# Fitting a helical minibinder to a HIT domain protein

A tryptophan in a loop is the most distinctive residue of this binding site, which also includes several loop prolines and helical surfaces bearing leucines and glutamates. The target is a HIT domain-containing protein from Actinomycetes, and the binder is an 85-residue miniprotein.

Target sequence: MERISFDIDDYERRVRSKPCFICAIVAGQHDSKLEQIVAEDDENIAFLSRYPTLPGYVLVSPKHHHEHVVDDLDEDEYLRLMRMVRRVGRALQTVVPTERLYIASLGSQQGNAHLHWHVAALPPGVPYREQQFHALMAENGILSWSLEQAVELAGLIRAALAADGTN

Starting binder sequence: PDPEAAAARAVFLARVGEVIRKLRDVFARLPPKEADEAYNRIYPELLNTMALFRKAFEAGASFSEAQKRLSELEDMVAELEKKVQ

Here is the predicted structure of the unmutated complex.
């Protein structure tokens, strides 16, 4: 997989001028096929990032457009969301080589405010200086993945989730 | 779906799962730079091989090319396993 540059200024212009991309995914109206859904229930959805910085990069989100973690979700809603986050993380680490998982909600950027968690697998061999936030920042480059690769990765994650009966 | 094709798919996916398990074990033991190089060589090709199989399965076509490519990947992983013994 090739690391390519990410134009943050172009991204900002696009997200500030368009409807919420997560709401579009929930409605089946997303314009990219790279954002393959890997888990979904009545309240929450998990899908591949369109702009992955690591080979296994999943976003987990409430389906309802919530913007603030502590104010917009009651405790039970938050715990159910975290249950999906944990299940997705367990599945992901079985299907990609993973030194450690990064799990974070960063509050998104302005114009991209729909609440979501990043669940990303740091592979072995990433230099110390390139770990943590450096590995998650799209400004340091994103991975160029084909639709076929995204479809197959999503299939592996779905199969791992189906096999994992623990919560 | 054709029972023979479904059985072939189950066998293929079991082999893919074993390749992934072996890669995880090997990458835990390789020096970091070698692990990164092997990962970038092998894992994208595994995903492409899976896509090739899926397309053949959906088309009711021969699996021989995808199976050949998976065997080549299995051989590459076996070579890496020898390095970490």
């Amino acid at each position: 997989m090739e690391r390519i540059s990410f134009d943050i200024d172009d991204y900002e212009r696009r997200v500030r001028s368009k409807p919420c991309f997560i709401c579009a995914i929930v409605a089946g109206q997303h314009d990219s096929k790279l954002e393959q859904i890997v888990a979904e229930d009545d309240e929450n959805i998990a899908f591949l990032s369109r702009y992955p910085t690591l080979p296994g990069y999943v976003l987990v989100s409430p389906k309802h457009h919530h913007e603030h973690v502590v104010d917009d979700l009651d405790e039970d809603e938050y715990l159910r969301l975290m249950r999906m986050v944990r299940r997705v993380g367990r599945a992901l680490q079985t299907v990609v080589p993973t030194e450690r998982l990064y799990i974070a909600s960063l509050g998104s950027q302005q114009g991209n405010a729909h609440l979501h968690w990043h669940v990303a697998a740091l592979p072995p061999g990433v230099p110390y200086r390139e770990q943590q936030f450096h590995a998650l920042m799209a400004e340091n480059g994103i991975l160029s993945w084909s639709l076929e690769q995204a479809v197959e990765l999503a299939g592996l994650i779905r199969a791992a989730l189906a096999a994992d009966g623990t919560n | 779906p054709d029972p023979e094709a479904a059985a072939a798919r189950a066998v293929f996916l079991a082999r893919v799962g074993e390749v992934i398990r072996k890669l995880r074990d090997v990458f835990a033991r390789l020096p970091p730079k070698e692990a990164d190089e092997a990962y970038n060589r092998i894992y994208p090709e595994l995903l492409n091989t899976m896509a090739l199989f899926r397309k053949a399965f959906e088309a009711g076509a021969s699996f021989s090319e995808a199976q050949k490519r998976l065997s080549e990947l299995e051989d590459m992983v076996a070579e890496l396993e020898k390095k970490v013994q």

Each step made one mutation in the binder and compared the variant with the best design so far. All structures and binding effects were computed, and only experiments could confirm them.

## 1. p.Pro32Thr

With p.Pro32Thr, computed binding went down. Pro32, in binder helix 2, had only grazed target Gly125, and the variant could not be placed reliably on the target. So slight a contact hardly explains the loss, although the rigid proline may have helped shape the backbone. The starting design was kept.

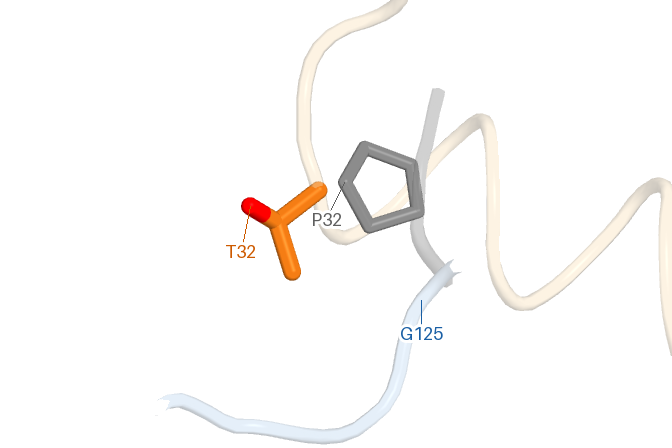
The p.Pro32Thr mutation near target Gly125, with the old side chain gray, the new one orange and the target blue. Only one of the repeated predictions is pictured each time, with dashes for its possible hydrogen bonds; the text goes by what most predictions agree on, which may be fewer bonds.

## 2. p.Ala51Arg

The p.Ala51Arg variant was predicted to bind more weakly. Ala51 of binder helix 2 had rested against target Glu148 and Glu152. Arginine might seem a natural partner for these acids, but no dependable binding arrangement emerged, perhaps because there was room only for a small side chain. Alanine stayed.

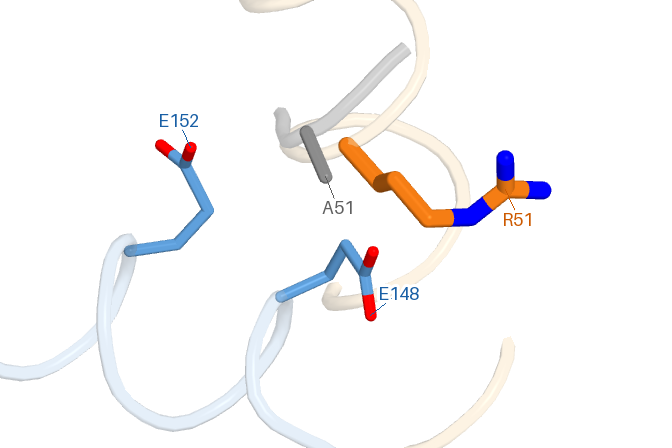
The p.Ala51Arg variant laid onto the earlier pose, beside target Glu148 and Glu152.

## 3. p.Ile20Pro

The mutation p.Ile20Pro was expected to reduce affinity. Ile20 of binder helix 1 had covered the hydrophobic target residues Val95 and Leu156, whereas the variant's position was uncertain. Proline lacks the backbone NH needed for helical hydrogen bonding, so it probably disturbed both the helix and its packing. Isoleucine was retained.

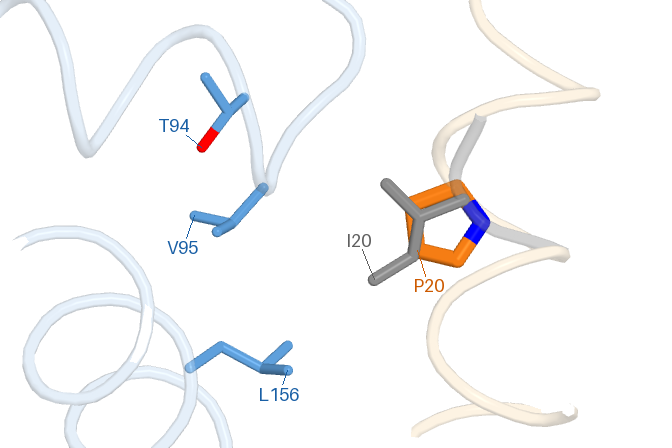
The p.Ile20Pro variant overlaid on the earlier pose, with target Thr94, Val95 and Leu156.

## 4. p.Tyr39Phe

Computed binding went up sharply with p.Tyr39Phe. In binder helix 2, tyrosine had touched target Pro55 and Pro97. Phenylalanine kept these partners and added Met1 and Val96, while binder Arg54 lost contact with target Val151.

The two side chains differ only by a hydroxyl, which is costly to bury without a hydrogen-bonding partner. Removing it probably let the ring settle into this nonpolar patch. The mutation was carried forward.

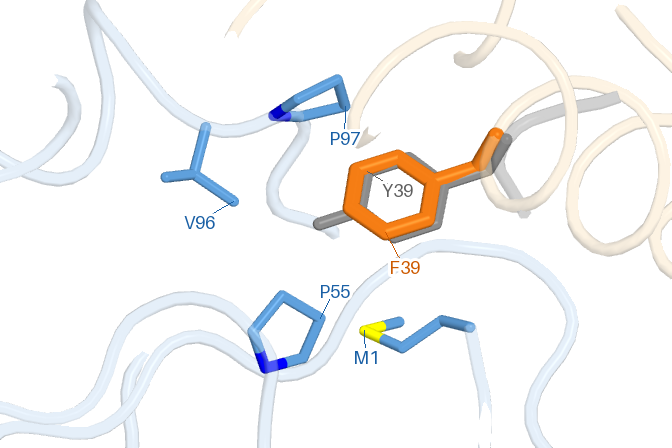
The p.Tyr39Phe mutation among target Met1, Pro55, Val96 and Pro97.

## 5. p.Phe39Val

With p.Phe39Val, the binder was predicted to bind far more weakly. The ring had spanned target Met1, Pro55, Val96 and Pro97, and valine gave no convincing complex. Valine is also hydrophobic, but it was probably too short to fill the space, and it is less suited to a helix. Phe39 remained.

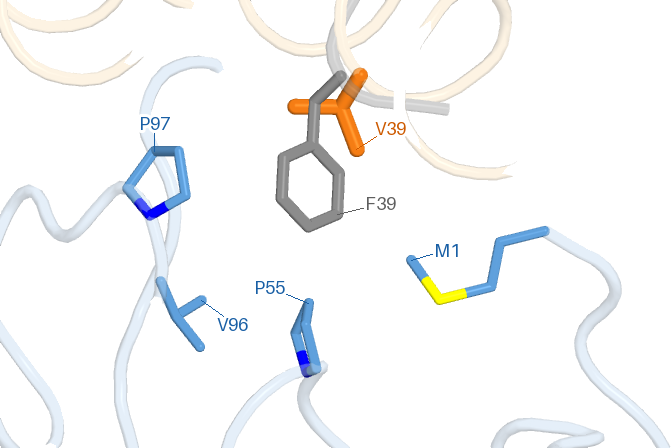
The p.Phe39Val variant laid onto the earlier pose, with target Met1, Pro55, Val96 and Pro97.

## 6. p.Phe27Thr

The mutation p.Phe27Thr was expected to enhance affinity. Phe27 of binder helix 1 had contacted target Pro97 and Pro124, while threonine reached only Pro124. Binder Arg24 also lost its hydrogen bond to the backbone of target Gln93.

These losses do not explain the gain, though a smaller side chain may have eased crowding against the prolines. Thr27 joined Phe39 in the best design so far.

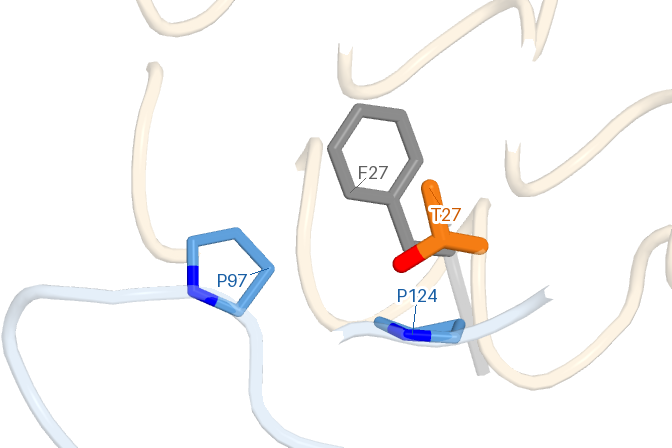
The p.Phe27Thr mutation beside target Pro97 and Pro124.

## 7. p.Asp36Arg

The p.Asp36Arg variant was predicted to bind more tightly. Asp36 of binder helix 2 had touched only target Gly125. Arginine lay along Gly125, Val126 and Pro127 and formed a salt bridge with target Glu130, while binder Phe39 gained contact with target Pro124.

The benefit could have come from the added contacts or from removing a negative charge near Glu130, and this step alone could not separate the two. Arg36 was carried forward.

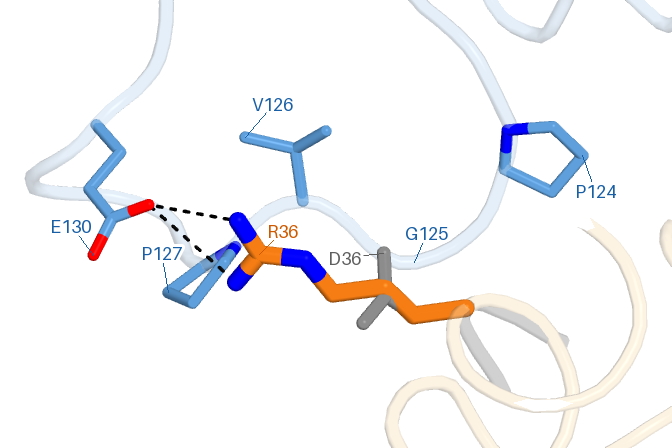
The p.Asp36Arg mutation with target Pro124 through Pro127 and Glu130.

## 8. p.Arg36Gln

Computed binding was essentially unchanged by p.Arg36Gln. Glutamine touched only target Gly125, giving up Val126, Pro127 and the salt bridge to Glu130. This suggested that the previous gain owed more to removing aspartate, which is negatively charged and a poor helix former, than to arginine's contacts. Arg36 stayed.

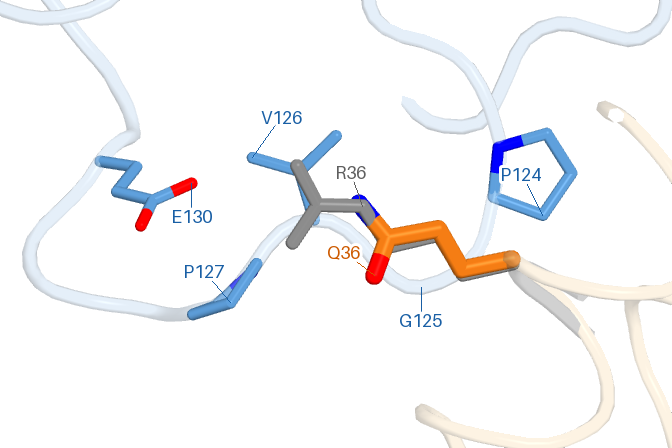
The p.Arg36Gln mutation near target Pro124 through Pro127 and Glu130.

## 9. p.Ala6Leu

The mutation p.Ala6Leu left expected affinity about the same. Neither residue made a lasting target contact from this position in binder helix 1, so the added hydrophobic surface presumably had nothing to cover. Alanine was kept.

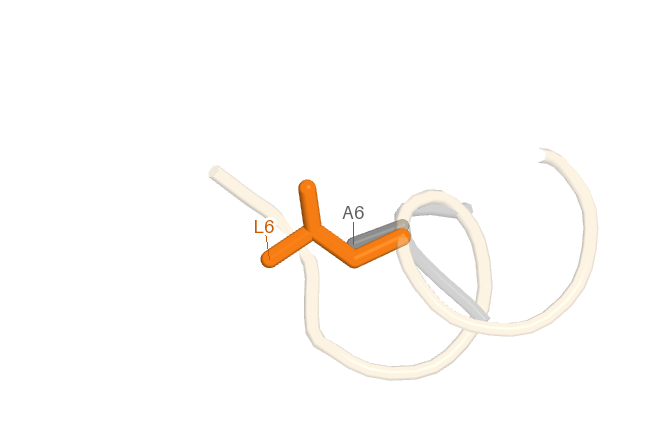
The p.Ala6Leu mutation, with no target residue close enough to draw.

## 10. p.Arg36His

The p.Arg36His variant was predicted to bind about as tightly as the best design so far. Histidine kept target Gly125 and Val126, lost Pro127 and Glu130, and hydrogen-bonded to the backbone of Pro124. The salt bridge again appeared dispensable, but histidine offered no clear advantage and was not adopted.

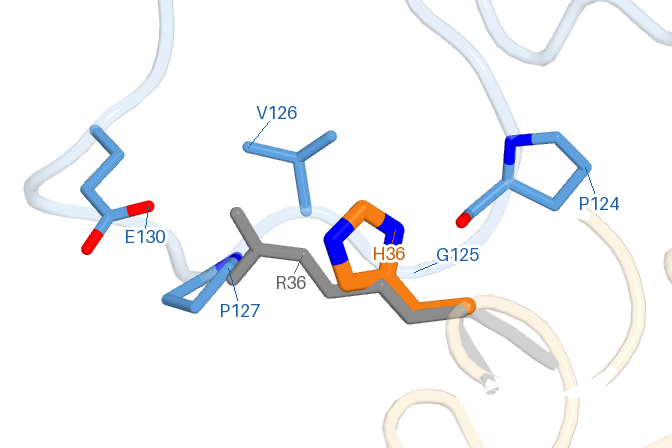
The p.Arg36His mutation beside target Pro124 through Pro127 and Glu130.

## 11. p.Thr27Ser

With p.Thr27Ser, computed binding held steady. Serine touched target Pro124 just as threonine had, suggesting that threonine's extra methyl group mattered little and either small side chain suited the position. Thr27 remained.

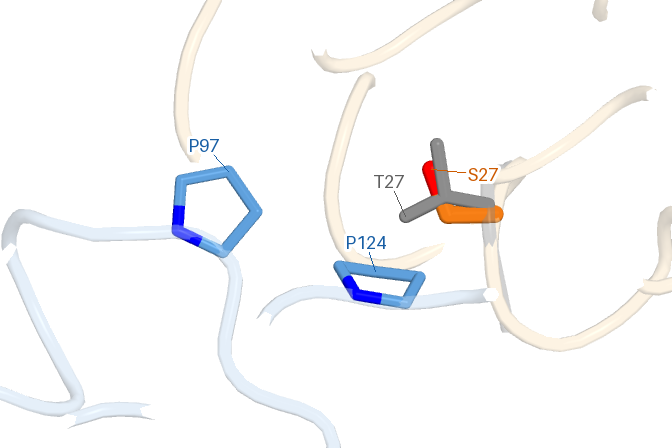
The p.Thr27Ser mutation near target Pro97 and Pro124.

## 12. p.Leu47Asn

The mutation p.Leu47Asn was expected to reduce affinity greatly. Leu47 of binder helix 2 had nestled against target Trp145, Gln149 and Leu153, and the variant had no reliable placement. Asparagine's shorter, polar side chain was probably a poor match for the tryptophan ring and the neighboring leucine. Leu47 was retained.

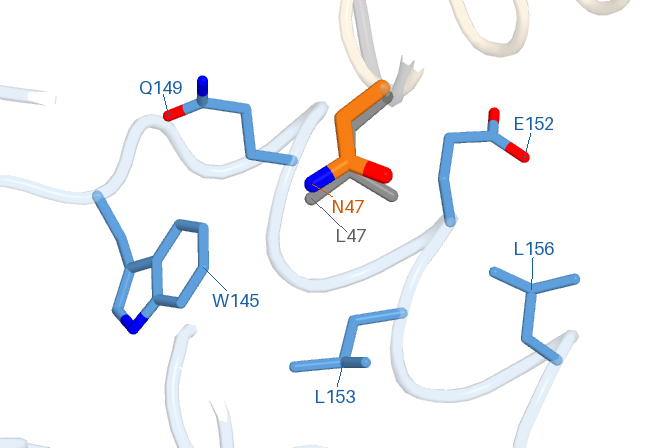
The p.Leu47Asn variant overlaid on the earlier pose, with target Trp145, Gln149, Glu152, Leu153 and Leu156.

## 13. p.Arg54His

Predicted affinity scarcely moved with p.Arg54His. Arg54 of binder helix 2 had formed a salt bridge with target Glu152. Histidine lay against the same glutamate and hydrogen-bonded to it, which may have compensated for the lost charge pair. Arginine stayed.

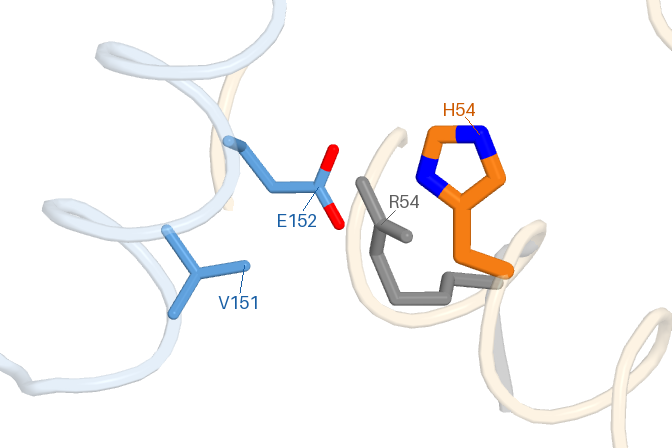
The p.Arg54His mutation beside target Val151 and Glu152.

## 14. p.Arg36Tyr

Computed binding stayed about level with p.Arg36Tyr. Tyrosine rested on target Pro123, Gly125 and Val126 without arginine's contacts to Pro127 and Glu130, and binder Phe39 lost touch with target Pro124. This loop seemed to accommodate quite different side chains, with aspartate the exception among those tried. Arg36 was kept.

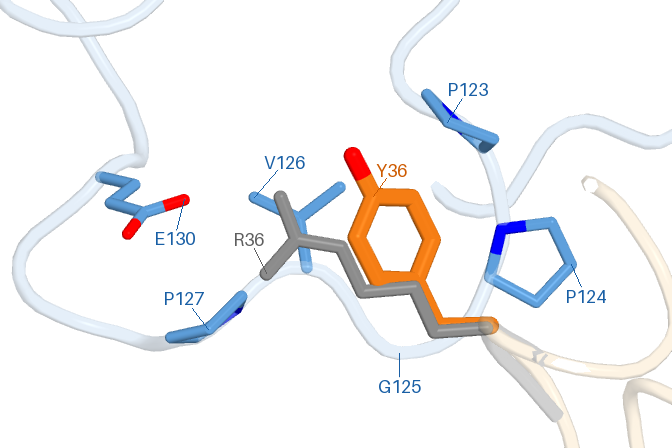
The p.Arg36Tyr mutation with target Pro123 through Pro127 and Glu130.

## 15. p.Asn48Asp

The mutation p.Asn48Asp was expected to have little effect on affinity. From binder helix 2, both residues hydrogen-bonded to target Gln149. They are similar in shape and both can accept a hydrogen bond, which probably made the exchange tolerable. Asn48 remained.

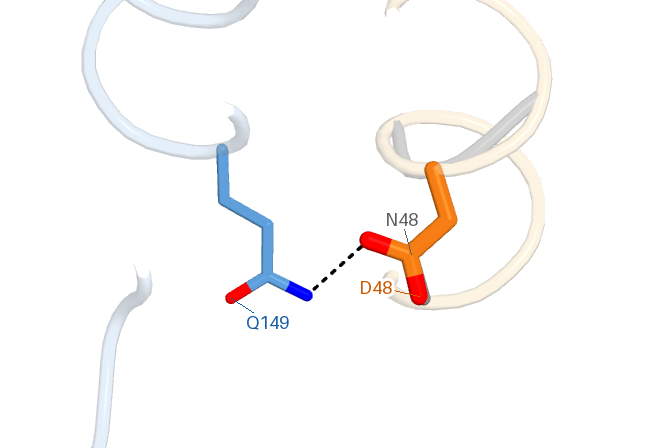
The p.Asn48Asp mutation next to target Gln149.

## 16. p.Leu47His

The p.Leu47His variant was predicted to bind much more weakly. Leucine had fitted against target Trp145, Gln149 and Leu153, whereas histidine yielded no trustworthy complex. Polar replacements of different sizes had now both fared badly, suggesting a need for leucine's nonpolar character and shape. Leu47 stayed.

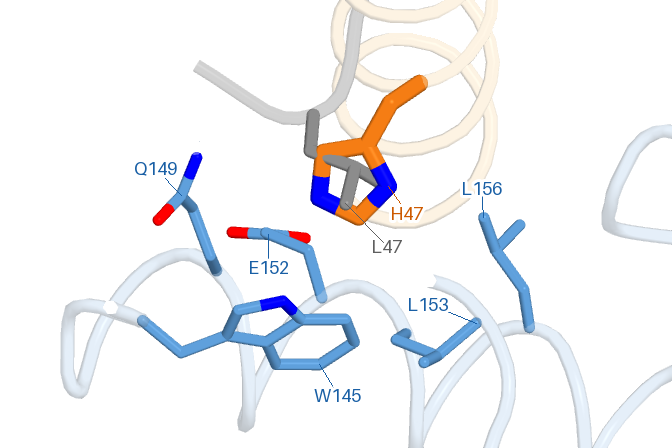
The p.Leu47His variant laid onto the earlier pose, with target Trp145, Gln149, Glu152, Leu153 and Leu156.

## The resulting design

The best design overall carried p.Phe27Thr + p.Asp36Arg + p.Tyr39Phe. It was predicted to bind far more tightly than the start, and its interface was modelled with confidence.

Final binder sequence: PDPEAAAARAVFLARVGEVIRKLRDVTARLPPKEAREAFNRIYPELLNTMALFRKAFEAGASFSEAQKRLSELEDMVAELEKKVQ

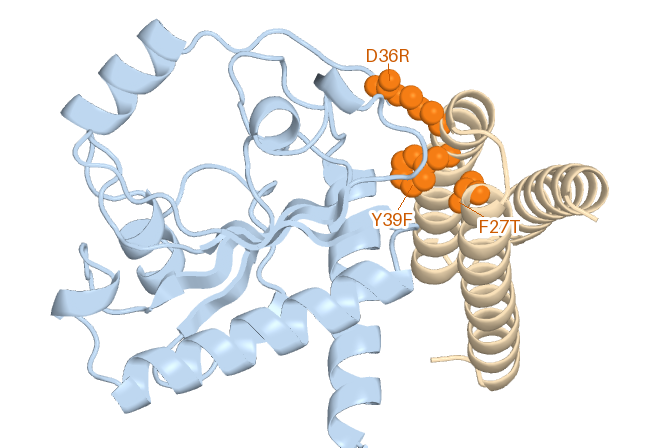
The final complex, with the target pale blue, the binder pale orange and side chains that differ from the start shown as orange spheres.

## What this target wants from a binder

The predictions favored well-fitted hydrophobic anchors: binder Phe39 against the target patch around Pro55, Val96 and Pro97, and binder Leu47 against target Trp145 and Leu153. Binder Ile20 covered target Val95 and Leu156, though it was compared only with proline. Binder Tyr43 hydrogen-bonded to the backbone of target Val95, but its importance went untested.

Around these anchors, the predictions favored a small residue at binder position 27, proline at 32 and alanine at 51. Other binder positions were more permissive: 36 accepted arginine, glutamine, histidine or tyrosine, 48 accepted asparagine or aspartate, and 54 accepted arginine or histidine.

The computed results argued against tyrosine or valine at binder position 39, polar residues at 47, proline at 20, phenylalanine at 27, threonine at 32, aspartate at 36 and arginine at 51. Overall, they favored preserving a close nonpolar fit over keeping any particular salt bridge.